# A nanobody against a FaeA-like protein

Our target was a FaeA-like protein from Enterobacterales, possibly one domain of it: MTLHSSPVHTSQYPLYCDILITLRTLIPRQSKGQIIPPQDVWVTTRQISDAHDISIYKARLLLLDLVKLGLVIVSDGPVNNSLRWYPRQD

Our starting binder was this nanobody: QVQLQESGGGLVQAGGSLRLSCAASGQTFNIQAMGWFRQAPGKEREFVALIFWDDGATYYADSVQGRFTISRDNAETTVYLQMNSLKPEDTAVYYCAAFQSPRGGRGGSYLYWGQGTQVTVSS

Backbone model:
């Protein structure tokens, strides 16, 4: 018996990459070898929702997928009453 | 209008290495990131690696982390994928992708694909 972890029907990966691009656009860039900035300047779910014209619910699901894929990190808990998202490097 | 041309695919034995190249031409302004995806027969196209054009930050799928390295040449608008420690599971058509910001700065990118280059890893 084989368990399928998740059939990927096509093409969530291009949208995941597009969200990564948006995350990097919204966060101020830092120099090479940079430390991760404070979580209060990370991106909110609403910012992703607005940038891509998708519901906050859909944005949250996609961001959680990106966390599962190891491409995004989420804040240690709400920061100013919302979870925050940051594109993982390395 | 961005055209992507991959090269460097071929047949290699397990444990070997290959280096893929992808050159972008045409209207290449505002390319935000370029990367590689792959598709094995009967499977969905999957993400492999991405490099951001502004500062060179890279992202990798877990399955290739530590074995593949994406890099770029800004002068030529070209990305490379150095594939080391190749496994039969890496056999696929590898597609170059480019993400170009639309005018007006709105989120969402135009996505361009190359025609693909075959990589075959024999055991």
């Amino acid at each position: 018996m084989t368990l399928h972890s998740s059939p990927v029907h096509t093409s969530q990966y291009p949208l995941y990459c597009d969200i990564l691009i948006t995350l990097r656009t919204l966060i101020p860039r830092q120099s090479k070898g940079q430390i991760i900035p404070p979580q209060d300047v990370w991106v909110t779910t609403r910012q992703i929702s607005d940038a891509h014209d998708i519901s906050i619910y859909k944005a949250r699901l996609l961001l959680l997928d990106l966390v599962k894929l190891g491409l995004v990190i989420v804040s240690d808990g709400p920061v100013n009453n919302s979870l925050r998202w940051y594109p993982r490097q390395d | 209008q961005v055209q992507l041309q991959e090269s460097g695919g071929g047949l290699v034995q397990a444990g070997g290495s290959l280096r893929l190249s992808c050159a972008a031409s045409g209207q290449t302004f505002n390319i935000q990131a370029m990367g590689w995806f792959r598709q094995a027969p009967g499977k969905e196209r999957e993400f492999v690696a991405l490099i951001f054009w502004d500062d060179g930050a890279t992202y990798y799928a877990d399955s290739v982390q530590g074995r593949f390295t994406i890099s770029r040449d800004n002068a030529e608008t070209t990305v490379y994928l150095q594939m080391n420690s190749l496994k039969p599971e890496d056999t696929a058509v590898y597609y170059c992708a480019a993400f170009q910001s639309p005018r007006g700065g709105r989120g969402g990118s135009y996505l361009y694909w190359g025609q693909g280059t075959q990589v075959t890893v024999s055991s």

Residues are numbered sequentially along each chain, without antibody numbering. The site ran along a target helix bearing Tyr13, Pro14, Cys17, Asp18, Ile21 and Arg24, and extended to Leu71 and the tail from Pro87 to Asp90. Nothing was measured in a lab: every structure and outcome here came from computation.

## The loops facing the helix

With L50H+G108F introduced, predicted affinity fell sharply. The binder's Leu50, in CDR2, had rested against the target's Cys17, while Gly108, in CDR3, had grazed the target's Asp18, Ala51 and His52. The variant found no reliable binding position, leaving us unable to blame either substitution.

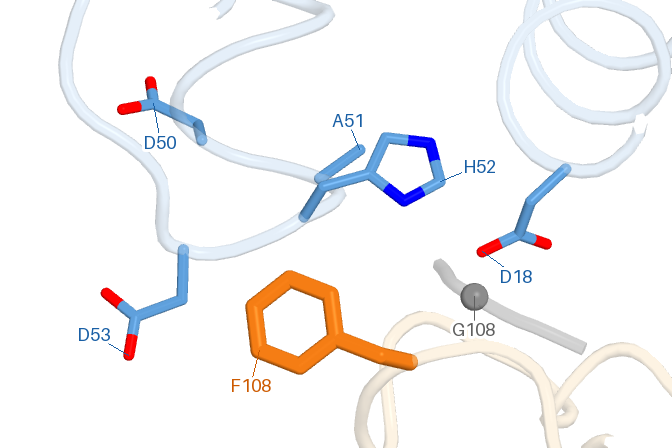
G108F near the target's Asp18, Ala51 and His52, with the old side chain gray, the new one orange and target residues blue. Each close-up shows one of several predicted models, with close polar atoms joined by dashes; a bond that most other predictions lack is treated as absent in the text.

The A57S+G108S variant was predicted to keep roughly the starting affinity. In CDR2, Ser57 turned alanine's faint contact with the target's Arg24 into a hydrogen bond, while Ser108 only brushed the target's Asp18 and His52. The extra bond brought no net benefit, and we kept the starting design.

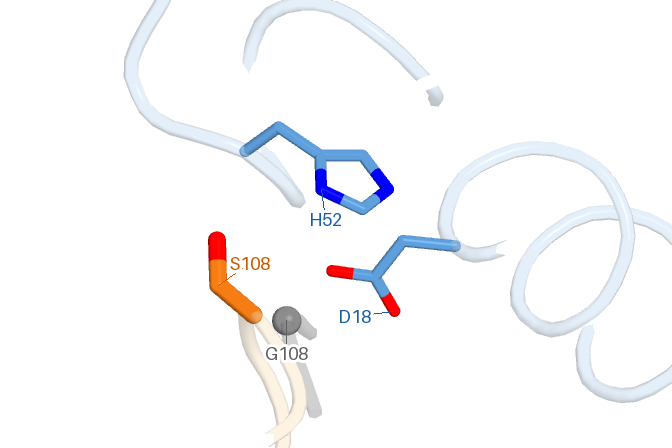
G108S beside the target's Asp18 and His52.

Of the starting design and the A33P variant, the better predicted binder was the variant. In CDR1, Ala33 had lain against the target's Ile21; proline met Cys17 instead, and the nanobody shifted. Its Thr58 gained a backbone-to-backbone hydrogen bond with the target's Asp90, and its Tyr59 a hydrogen bond to Arg24, although some packing elsewhere was lost. Proline's rigid ring may have favored this placement. A33P was carried forward.

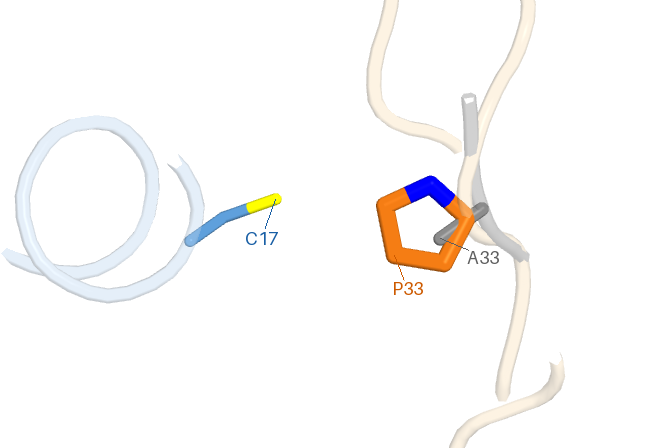
A33P beside the target's Cys17, with the old binder laid onto the new pose.

## CDR2 and the hydrophobic patch

Next came T58Y+L111F, which greatly worsened modelled binding. The binder's Tyr58 leaned on the target's Asp90, replacing threonine's backbone bond. In CDR3, Phe111 spread across the target's Tyr13, Pro14 and Cys17, where leucine had met only Pro14, but the binder's Pro33 lost Cys17. The added bulk may have unseated its neighbors.

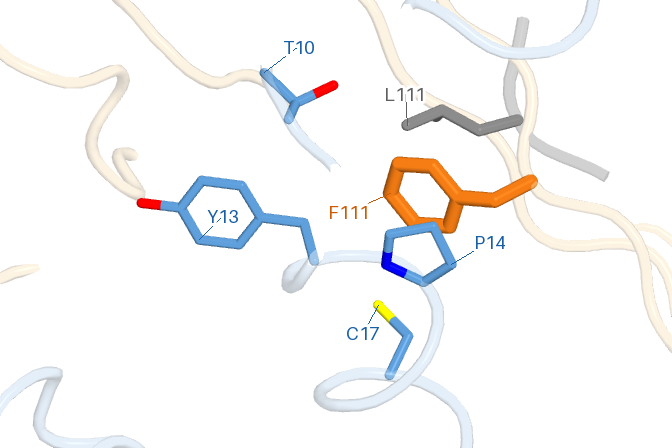
L111F among the target's Thr10, Tyr13, Pro14 and Cys17.

With L50D+F99M introduced, computed affinity dropped steeply, and no dependable pose emerged. The binder's Leu50 had sat lightly against the target's Leu20 and Leu71, and its CDR3 Phe99 had covered Tyr13, Pro14 and Cys17. A charge in those greasy surroundings could be costly, as could losing the ring.

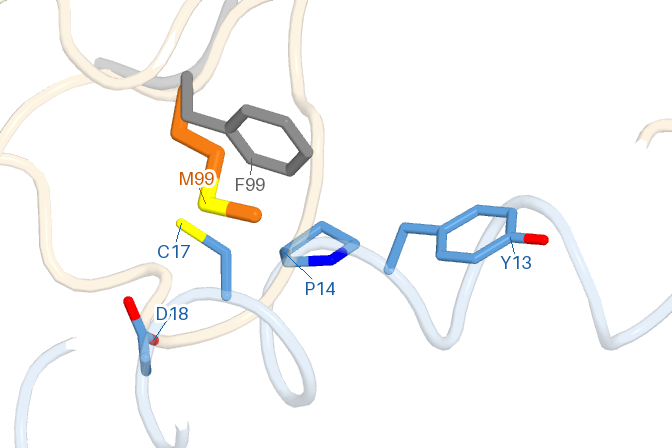
F99M near the target's Tyr13, Pro14 and Cys17, with the variant laid onto the earlier pose.

The D54S variant was predicted to lose much of its affinity. Asp54, in CDR2, had formed a salt bridge with the target's Arg24, which the short, neutral serine scarcely reached. The binder's Thr58 also lost its bond to the target's Asp90. This lone substitution suggested that the negative charge helped hold the whole loop in place.

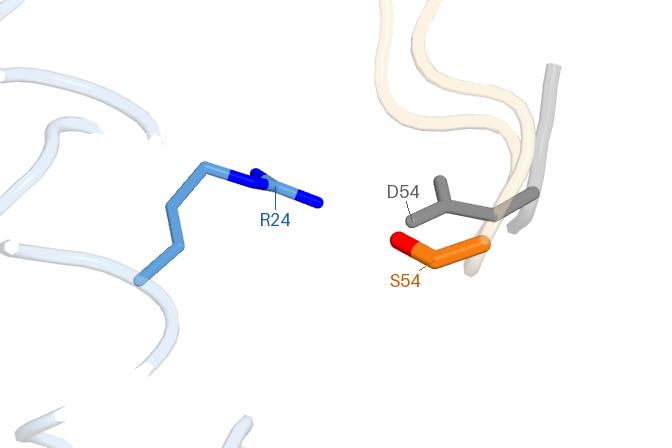
D54S beside the target's Arg24.

Between the best design so far and the L50Y+Y59P variant, the prediction strongly favored the former. The binder's Tyr59 had bonded to the target's Arg24 while lying against Leu20, Leu71 and Pro87 through Gln89. Proline could hardly span that surface, and tyrosine may have crowded Leu50's lightly contacting position. The model could not place this variant with confidence.

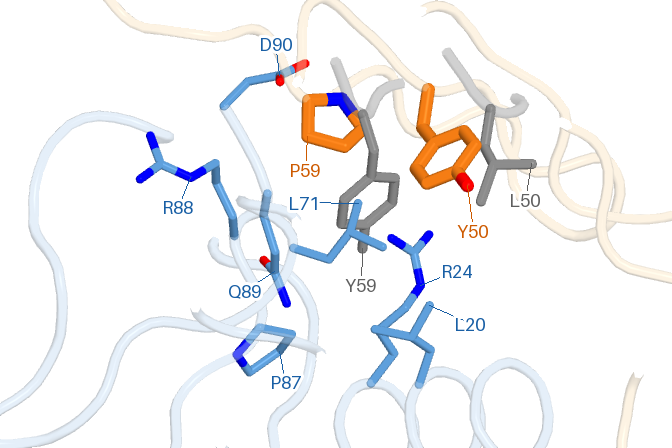
Y59P and L50Y near the target's Leu20, Arg24, Leu71 and Pro87 through Asp90.

## CDR1 and CDR3

Then came P33A+G107T, which weakened predicted binding. Restoring the binder's alanine traded the target's Cys17 for Ile21 again; the pose shifted, and Thr58 lost its bond to the target's Asp90. In CDR3, Thr107 reached the backbone of the target's Ala51, where glycine had made no lasting contact. The result was consistent with proline's earlier benefit, though threonine could have contributed.

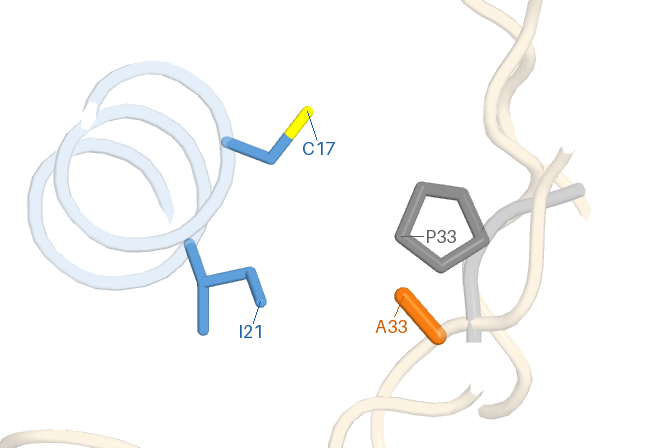
P33A near the target's Cys17 and Ile21.

With R103P+G108R introduced, predicted affinity rose. Gly108 had only skimmed the target's Asp18; arginine formed a salt bridge with it and laid its long chain along Pro14 and Leu15. The binder's position 103 made no stable contact before or after. Arginine offered the visible explanation, but proline might have helped by stiffening CDR3. Both were kept.

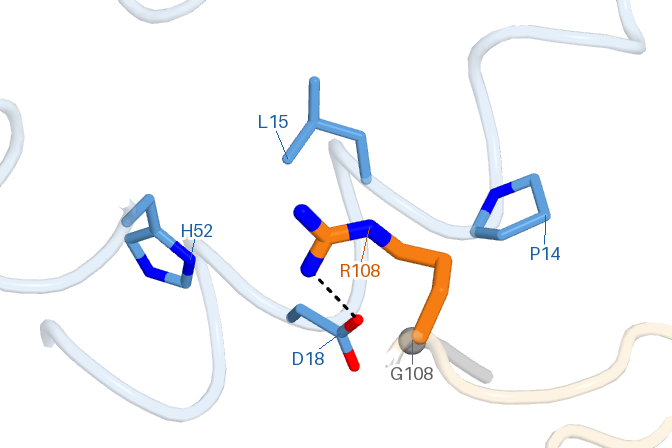
G108R among the target's Pro14, Leu15, Asp18 and His52.

The Q32V+S101R variant was predicted to gain affinity. In CDR1, Val32 settled against the target's Ile21, which glutamine had by then only grazed. In CDR3, Arg101 added another salt bridge to the target's Asp18, where serine had held no contact. Both matches made chemical sense, though their shares could not be separated. This became the best design so far.

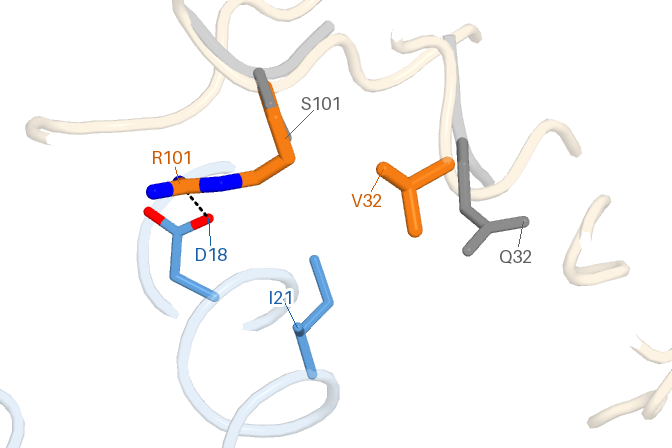
S101R and Q32V beside the target's Asp18 and Ile21.

## Around the helix and the tail

Of the best design so far and the Y59I+L111W variant, the better predicted binder was by far the former. The variant had no trustworthy pose. At binder position 59, isoleucine lacked tyrosine's broad ring and its hydroxyl for the target's Arg24. Tryptophan may also have overfilled Leu111's place against the target's Pro14.

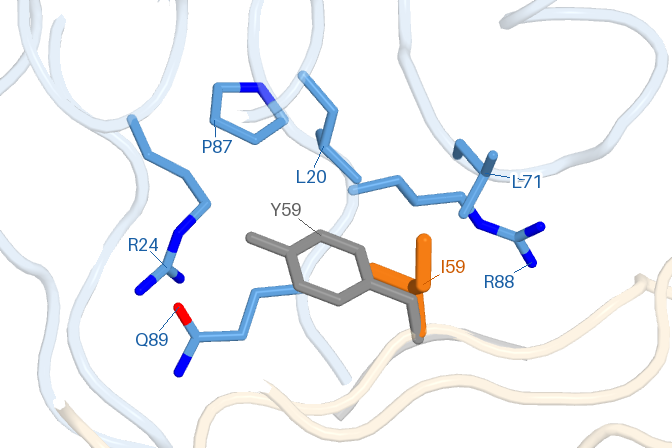
Y59I near the target's Leu20, Arg24, Leu71 and Pro87, with the variant laid onto the earlier pose.

We turned to D55F+G107N, which markedly worsened modelled binding. In CDR2, Phe55 lay against the target's Arg24 and Gln30 but gave up aspartate's salt bridge, and the binder's Phe52 lost Arg24 too. Asn107 bonded to the backbone of the target's Ala51, whereas glycine had brushed Asp18. The missing charge seemed a likely cause, although replacing Gly107 had now accompanied a loss twice.

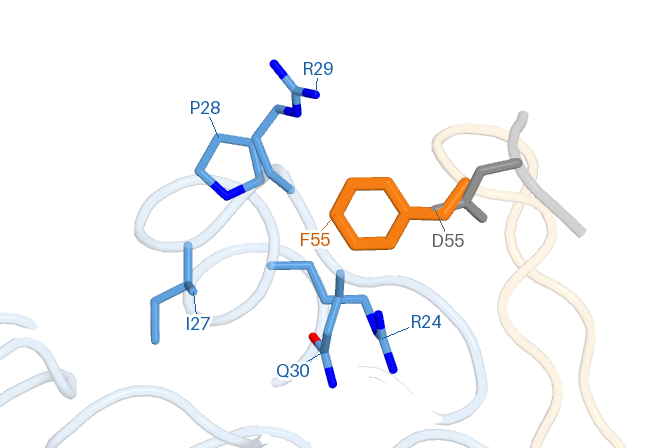
D55F near the target's Arg24, Arg29 and Gln30.

With N30G+G105P introduced, computed affinity fell a long way. Neither binder position, in CDR1 and CDR3 respectively, held a steady target contact before or after, yet CDR2 lost contacts with the target's Pro87, Gln89 and Asp90. Direct contacts did not explain this; altered loop shape was one possibility.

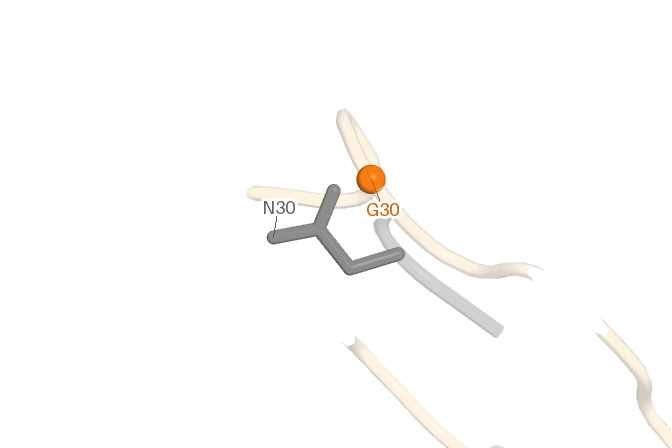
N30G, with no target residue close enough to be drawn.

The A57W variant was predicted to lose affinity. Tryptophan rested on the target's Gln89 just as alanine had, but the binder's Thr58 lost its bond to Asp90, and its Tyr59 came away from Pro87 and Gln89. Since serine had been tolerated in an earlier pair, size was the likely problem.

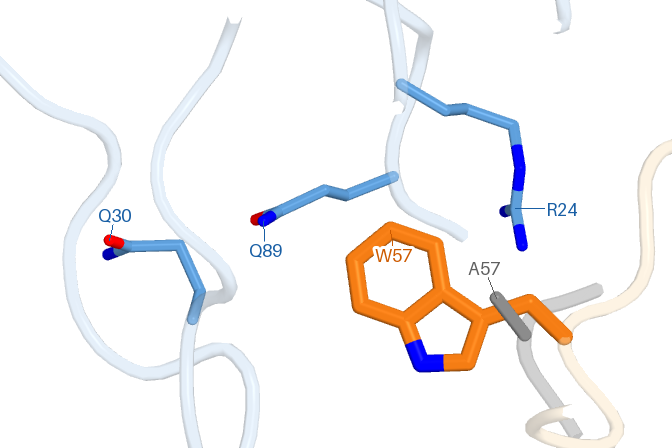
A57W near the target's Arg24, Gln30 and Gln89.

Between the best design so far and the R108K+L111W variant, predicted binding heavily favored the former. No convincing complex formed. Lysine kept the binder's charge but lacked the forked group with which arginine had engaged the target's Asp18. Tryptophan again replaced the leucine against the target's Pro14, so either substitution could have been responsible.

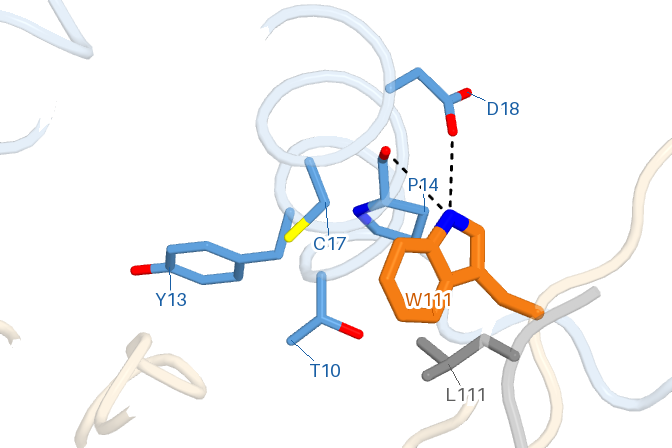
L111W near the target's Tyr13, Pro14 and Cys17.

Next was T58K+F99K, which severely reduced expected binding and left the pose uncertain. The binder's Thr58 had held the target's Asp90 through backbone atoms, a bond needing no positive charge. Lys99 replaced the ring covering the target's Tyr13, Pro14 and Cys17 with a charged chain, probably a poor match for that nonpolar surface.

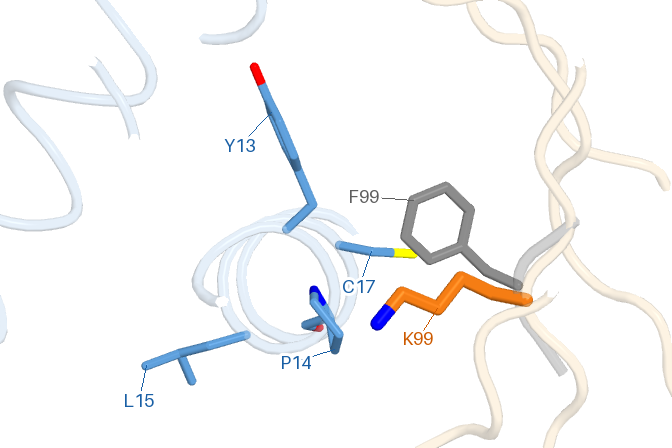
F99K near the target's Tyr13, Pro14 and Cys17, with the variant laid onto the earlier pose.

With A57F+R108K introduced, predicted affinity dropped sharply. The binder's Phe57 extended alanine's contact with the target's Gln89 to Arg29, Arg88 and Asp90, but displaced the same Thr58 and Tyr59 contacts as tryptophan had. Lys108 only grazed the target's Asp18, losing arginine's salt bridge and packing. Both changes plausibly hurt.

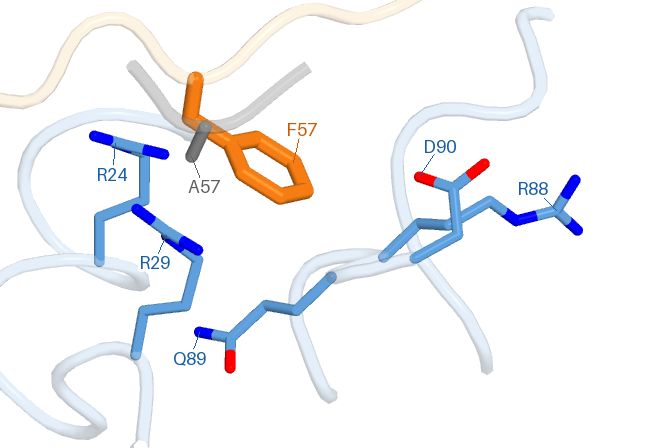
A57F among the target's Arg24, Arg29, Arg88, Gln89 and Asp90.

## The whole interface

The best design overall carried Q32V+A33P+S101R+R103P+G108R and was predicted to bind far better than the start, with a confidently modelled interface: QVQLQESGGGLVQAGGSLRLSCAASGQTFNIVPMGWFRQAPGKEREFVALIFWDDGATYYADSVQGRFTISRDNAETTVYLQMNSLKPEDTAVYYCAAFQRPPGGRGRSYLYWGQGTQVTVSS

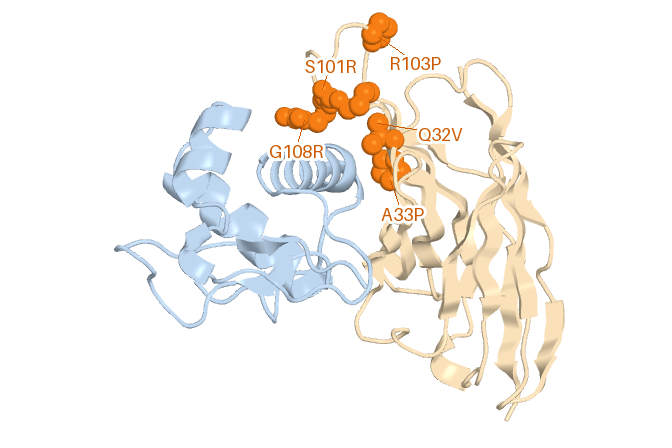
The final complex, with the target pale blue, the binder pale orange and side chains differing from the start as orange spheres.

The predictions favored opposite charges at two points on the target's helix. Its Arg24 was met by the binder's Asp54 and Asp55, and its Asp18 by Arg101 and Arg108, with hydrogen bonds from Ser109.

Along that helix, they favored nonpolar binder side chains: Val32 and Phe52 on the target's Ile21, Pro33 on Cys17, and Phe99, Leu111 and framework aromatics over Tyr13 and Pro14. At the target's tail, they favored a small binder residue at 57, Thr58's backbone bond to Asp90, and Tyr59 spanning the surface from Arg24 to Pro87.

They disfavored removing the binder's Asp54 charge and adding bulk at 57. Less certainly, because the substitutions came in pairs, they disfavored aromatics at 111, lysine at 108, and replacing Leu50, Asp55, Thr58, Tyr59, Phe99 or Gly107. New contacts were a poor bargain in these models when they cost CDR2 its hold on the target's tail.